Student: The target is a Brassica protein containing a reverse transcriptase zinc-binding domain: METRARLFFECSYSASVWEHLTKGILRSEFTNIWSEVVLLITERHNDKKRLFCIRYAFQACIHAVWRVRNKIRHGEKLVHVQSLKKFIDKGIRNKLSLLRSKGGKGWEDIFQYWFATRM

The starting design is a 79-residue minibinder: NEERRDLLLILVYYQAKFNDILIDEGFSEKVMEELFDKFEKKMDEVRALGSDEYKEFAKEIVKFVKEIKKEVEEERKRR

The two are predicted to dock like this:
């Protein structure tokens, strides 16, 4: 887990995706240095919504980049990073919209937080 | 300590994975908060470990994840 995730974050492609997902959440605390990212996602924080969104972005970034790498192994071309960013944004929007439409009243705070922190 | 960080990363990964499942299947915020708090408590246990306890505690994390899977299955049935 750590070694594979570390290799992804040391790549400019993956680092760009991480920045896209988290710069608005982290602002002046933004980092793409692996050891600092690990501290961010593993430390205890009082703000559960922020921590949830950081960890969700971490998982989304890892999975999205893994899919791209698997597609390359199967002969597909590297997806342009801006297209991957849009795909991730749309996927997250669709999930949160579906949850809200099912009457997820308590989820509204996370939905609003996520979209308020997009850059 | 790399072993401590590895255990914490495993817990973060599974917490986020279960959160994704709970979102997809429309579980309540209450269920989500309960699982979040259980993961945080387990991470606190990792933070308190001595340097010679990490390998054995990895077994407890496997048991913990299996228990969470069962709890999600049971909650799924209650719906």
């Amino acid at each position: 887990m750590e070694t594979r995730a570390r290799l992804f974050f040391e790549c400019s492609y993956s680092a760009s995706v991480w920045e896209h997902l988290t710069k608005g959440i982290l602002r002046s605390e933004f980092t793409n240095i692996w050891s600092e990212v690990v501290l961010l996602i593993t430390e205890r924080h009082n703000d559960k919504k922020r921590l949830f969104c950081i960890r969700y972005a971490f998982q989304a970034c890892i999975h999205a980049v893994w899919r791209v790498r698997n597609k390359i192994r199967h002969g597909e071309k590297l997806v342009h990073v801006q297209s991957l960013k849009k795909f991730i944004d749309k996927g997250i929007r669709n999930k949160l919209s579906l949850l809200r439409s099912k009457g997820g009243k308590g989820w509204e705070d996370i939905f609003q937080y996520w979209f308020a922190t997009r850059m | 300590n790399e072993e401590r960080r590895d255990l914490l990363l495993i817990l973060v990964y599974y917490q986020a994975k279960f959160n994704d499942i709970l979102i997809d299947e429309g579980f309540s915020e209450k269920v989500m908060e309960e699982l979040f708090d259980k993961f945080e408590k387990k991470m606190d246990e990792v933070r308190a470990l001595g340097s010679d306890e990490y390998k054995e505690f990895a077994k407890e994390i496997v048991k913990f994840v299996k228990e969470i899977k069962k709890e999600v299955e049971e909650e799924r049935k209650r719906r």

Where does it sit?

Tutor: Its first two helices lie across a mostly helical site. The target offers nonpolar patches around V38 and I41 and around F52, L99 and W107, with positive charges at R44, K48, R55 and K95. All the structures, gains, losses and ties here are computational estimates rather than measurements. Each trial is compared with the baseline, the best design so far.

Student: Does I23T make this a better binder?

Tutor: No, it is predicted to be worse, so the baseline stays. I23, in the binder's first helix, rests against the target's K95, L99 and W107. Threonine keeps those neighbors and adds a hydrogen bond to K95, but a smaller, polar side chain probably suits this greasy patch less.

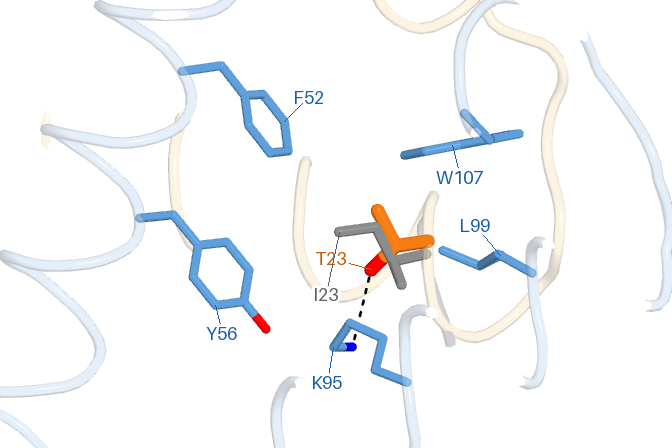
I23T beside the target's K95, L99 and W107, with the old side chain gray, the new one orange and target residues blue. Only one of the repeated predictions is pictured each time, with dashes for its possible hydrogen bonds; the discussion ignores those that don't recur across predictions.

Student: Tell me what E40K does to affinity.

Tutor: It lowers the predicted affinity and is dropped. E40, in the second helix, forms salt bridges with the target's R44 and R55. Lysine finds no lasting partner, and its positive charge is presumably unwelcome near those arginines.

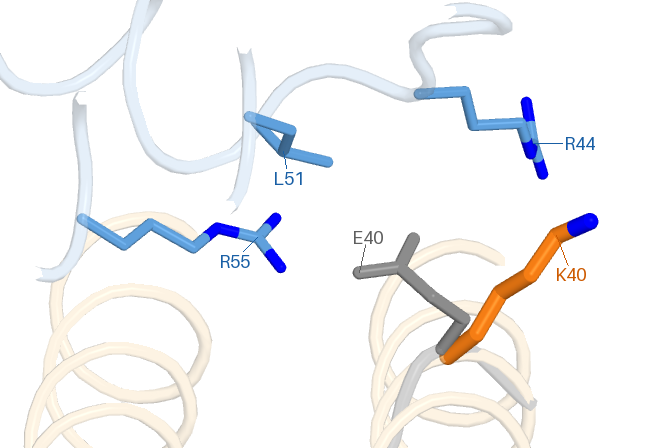
E40K with the target's R44, L51 and R55.

Student: Does L8S+V12P+Y13F weaken or strengthen the grip?

Tutor: It greatly weakens the modelled grip, leaving the binder's placement uncertain, so we discard it. In the baseline's first helix, L8 meets the target's T42, V12 meets I41, T42 and R55, and Y13 meets M1. Proline disrupts helices, making V12P a suspect, though it isn't tested alone.

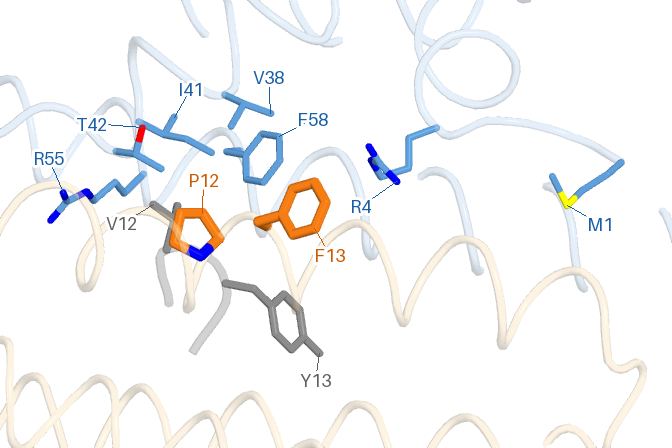
V12P+Y13F near the target's M1, I41, T42 and R55.

Student: Does L9E+I23M+E25D make the binder stickier?

Tutor: No, less sticky in the prediction, and the baseline stands. L9 touches the target's E2, W34, V38 and I41, while glutamate keeps only W34. Methionine at 23 trades W107 for F52 and Y56, and position 25 loses a faint contact with K102. A charge on that nonpolar patch at 9 may hurt, but the other edits could too.

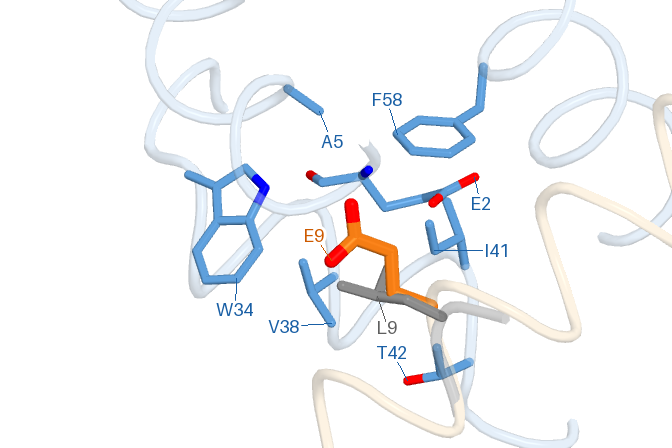
L9E among the target's E2, W34, V38 and I41.

Student: Is the binder better with D37Y+E40Q+R47S?

Tutor: No, it is predicted to be far worse, with no reliable docking arrangement, and we drop it. These second-helix edits remove the acids that pair with the target's K48, R44 and R55, plus the arginine that hydrogen-bonds to T42's backbone. Losing those polar anchors together is a plausible cause.

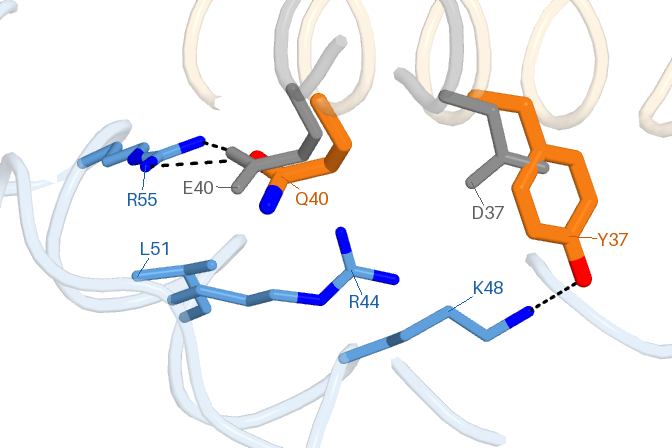
D37Y+E40Q with the target's R44, K48 and R55.

Student: What does V12I+Q15L+R47Y do to affinity?

Tutor: Predicted affinity falls sharply, so the baseline stays. Leucine cannot make Q15's hydrogen bond to the target's R55, tyrosine replaces the arginine bonded to T42, and isoleucine adds bulk beside I41. Any of these might matter, but the modelled complex is too uncertain to show new contacts.

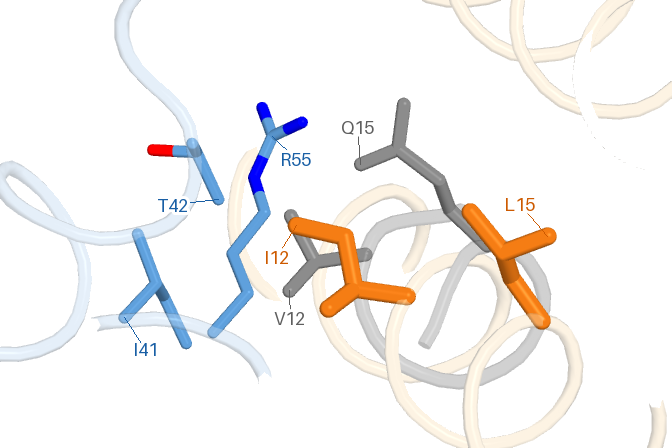
V12I+Q15L near the target's I41, T42 and R55.

Student: Does M32L loosen or tighten the grip?

Tutor: It tightens the predicted grip greatly and becomes the baseline. M32, in the second helix, lies against the target's F52 and W107. Leucine keeps both and reaches L99, while the binder's E29 gains contacts with L99 and the backbone of D109. The branched, less flexible side chain probably fits this nonpolar cluster more snugly.

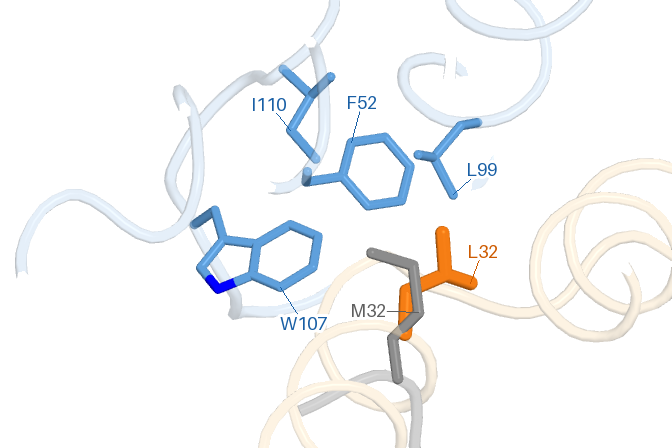
M32L among the target's F52, L99, W107 and I110.

Student: Does D6E make it stickier?

Tutor: No, it is predicted to be about equally sticky, so we don't adopt it here. Either acid at this first-helix position sits near the target's E2, leaving like charges together.

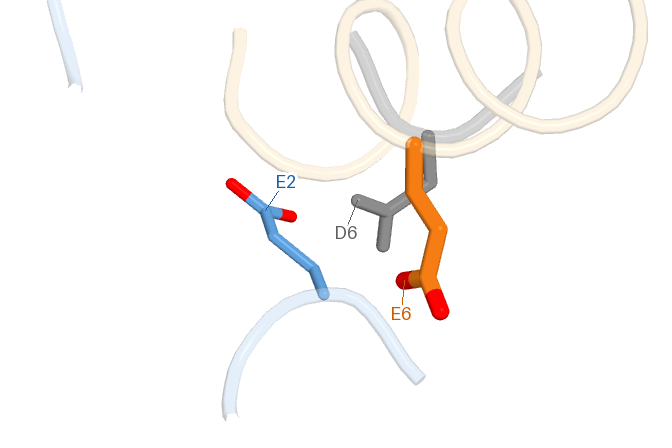
D6E beside the target's E2.

Student: Does D24L+S28P+F36L make a better binder?

Tutor: No, a far worse one by prediction, and it is discarded. F36 nestles against the target's K48, L51, F52 and W107, whereas leucine only grazes F52. Position 24 loses its salt bridge to K95 but gains a backbone hydrogen bond to K102. Proline enters the binder's loop, and nearby E29 loses its hold on L99 and D109. The lost aromatic bulk may matter, though nothing isolates it.

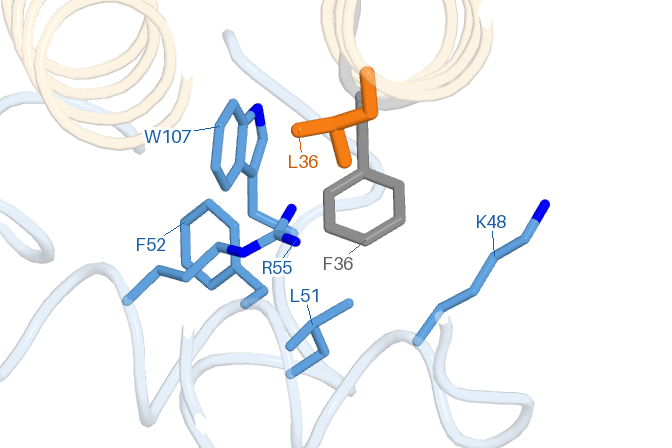
F36L with the target's K48, L51, F52 and W107.

Student: Tell me how R5H+G26Q+D37R affects affinity.

Tutor: It lowers the computed affinity, and the baseline stays. Histidine keeps position 5's contact with the target's V38, and glutamine in the loop leans more fully on K102. Arginine at 37 gives up the salt bridge to K48, and that charge reversal is a plausible cost.

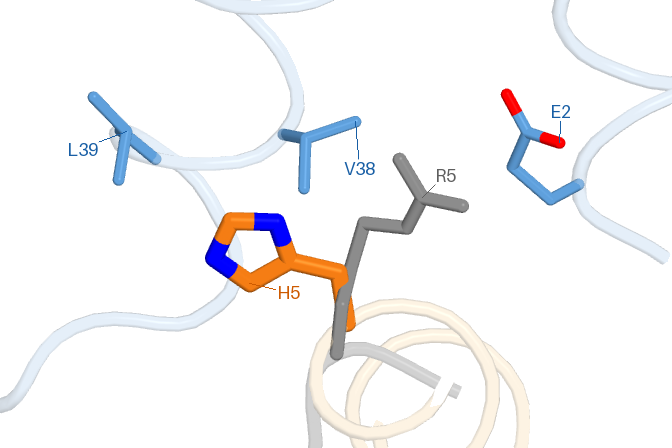
R5H near the target's E2, V38 and L39.

Student: Is the grip weaker or stronger with D24E+E40D+E73D?

Tutor: Weaker in the model, so we drop it, although every charge is conserved. Position 24 loses the target's K95 and only brushes L98. Aspartate at 40 still pairs with R55, and 73, in the third helix, has no lasting target contact. Side-chain length may therefore matter as well as charge.

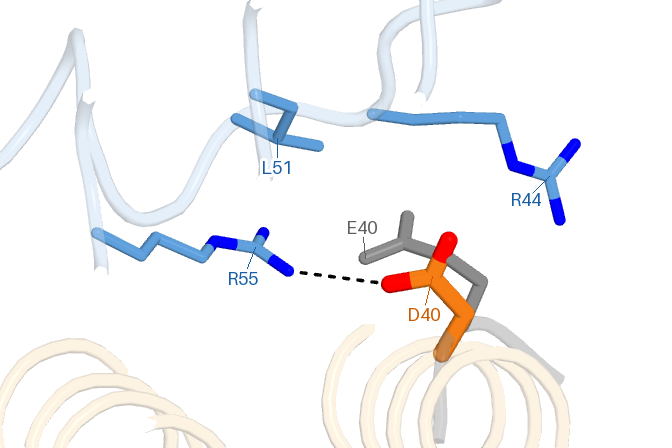
E40D with the target's R44, L51 and R55.

Student: Is it stickier with D6E+E29S+F36W?

Tutor: Yes, it is predicted to be stickier, and all three edits join the baseline. Tryptophan offers a larger ring to the same target residues, K48, L51, F52 and W107. Serine gives up E29's backbone bonds but escapes the like charge of D109, touches G103 and W107, and hydrogen-bonds to G104's backbone. E6 now touches E2, and the binder's D24 loses its salt bridge. Since D6E alone is neutral, the gain probably comes from E29S, F36W or both.

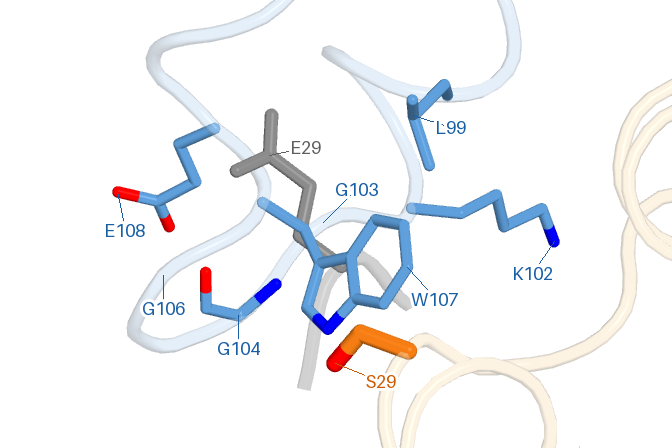
E29S near the target's G103, G104 and W107.

Student: Does L32F+E33D+M43L make it a better binder?

Tutor: No, a worse one in the prediction, so it isn't kept. In this baseline L32 touches only the target's W107, and phenylalanine adds L99, so reaching L99 is no guarantee of a gain. Aspartate at 33 retains the salt bridge to K48 and hydrogen bond to W107. Leucine at 43 only skims R55, where methionine rests against it. That loss or an awkward ring at 32 could be responsible.

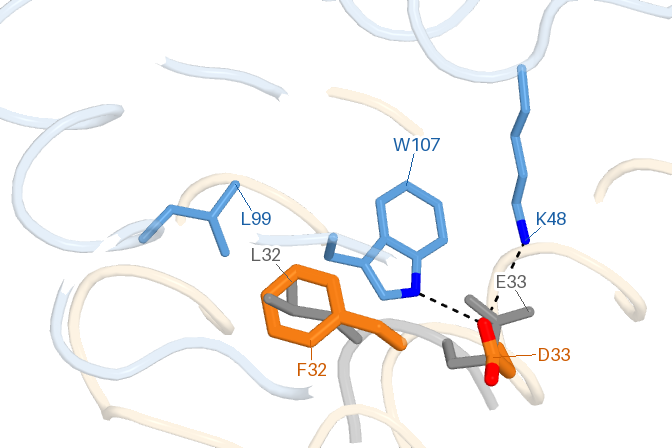
L32F+E33D with the target's K48, L99 and W107.

Student: What happens to affinity with E3R+L9A+E33D?

Tutor: Predicted affinity is about unchanged, and so is the baseline. Position 3 has no lasting contact, and D33 keeps its bonds to the target's K48 and W107. Alanine at 9 trades E2, W34, I41 and F58 for just V38. The contacts don't explain why so little is lost, but bulk there seems dispensable.

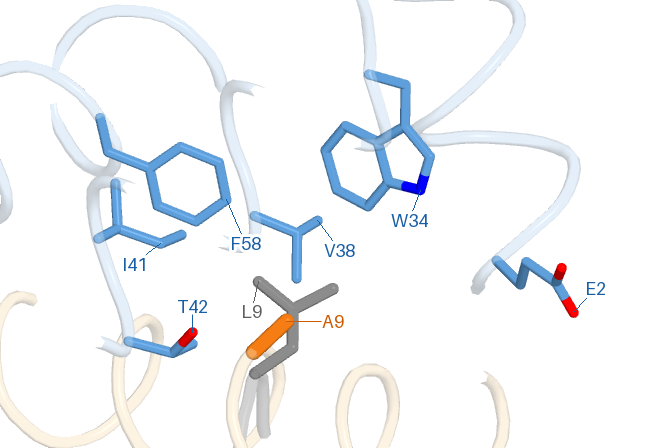
L9A near the target's W34, V38, I41 and F58.

Student: Does I10T weaken or strengthen the grip?

Tutor: Neither, the modelled grip is essentially the same, and the baseline keeps I10. Neither side chain at this first-helix position stays in touch with the target, which probably explains the tolerance.

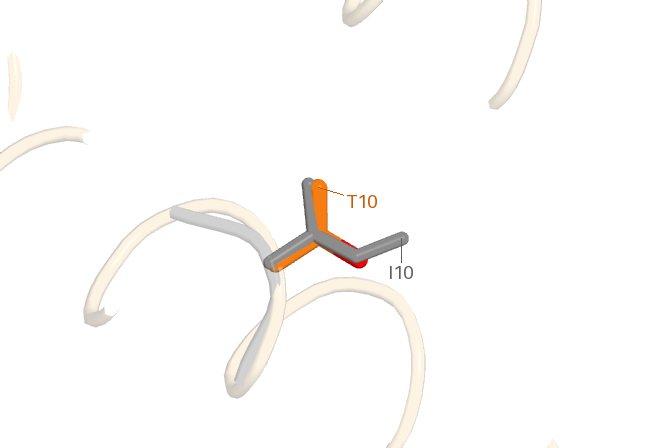
I10T, with no target residue close enough to draw.

Student: Does I10T+E33D+K55E make it stickier?

Tutor: No, about equally sticky by prediction, so it isn't adopted. T10 just grazes the target's M1, the binder's position 55 in the third helix remains out of contact, and D33 preserves the links to K48 and W107. This tolerance for E33D suggests the earlier loss comes from L32F or M43L.

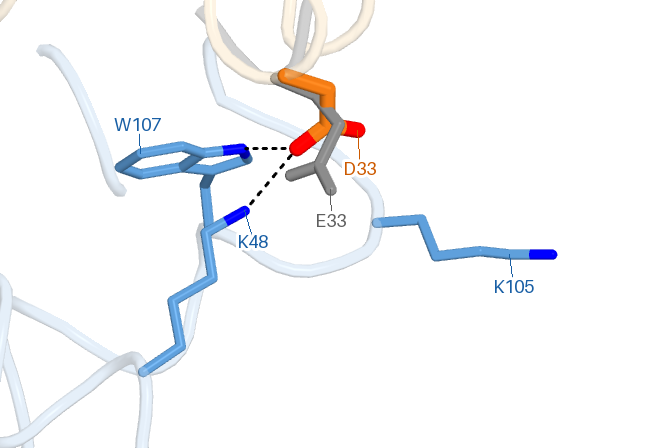
E33D with the target's K48, K105 and W107.

Student: Which design is best overall?

Tutor: The one carrying D6E+E29S+M32L+F36W, predicted to bind far better than the start, with a confidently modelled interface: NEERRELLLILVYYQAKFNDILIDEGFSSKVLEELWDKFEKKMDEVRALGSDEYKEFAKEIVKFVKEIKKEVEEERKRR

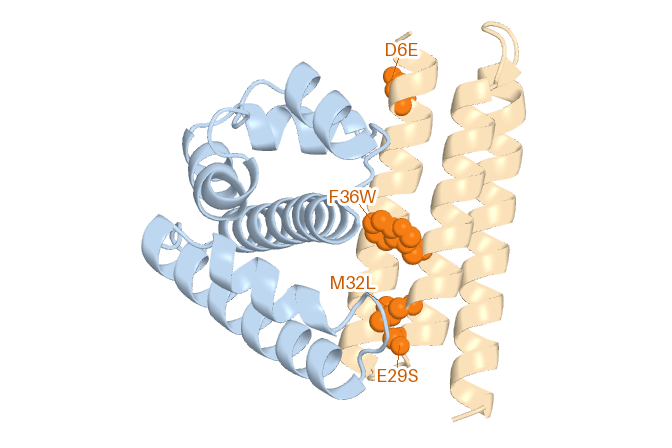
The final complex, with the target pale blue, the binder pale orange and the side chains changed from the start as orange spheres.

Student: So what does this target want from a binder?

Tutor: The predictions favor well-fitted nonpolar side chains against its F52, L99 and W107 patch: isoleucine at binder position 23, leucine at 32 and a large aromatic at 36. The clearest single gain is M32L, while tryptophan at 36 and serine at 29 are supported only in combination.

They also favor acids facing the target's positive charges: D20 at K95, either acid at 33 for K48, and E40 at R55. V12, Q15, D24, D37, M43 and R47 look worth retaining, though they change only in groups. Positions 3, 10 and 55 appear tolerant, and 9 seems to accept alanine.

The predictions argue against threonine at 23 and lysine at 40. More tentatively, they discourage a positive charge at 37, an acid at 9, a smaller side chain at 36 and proline within the first helix.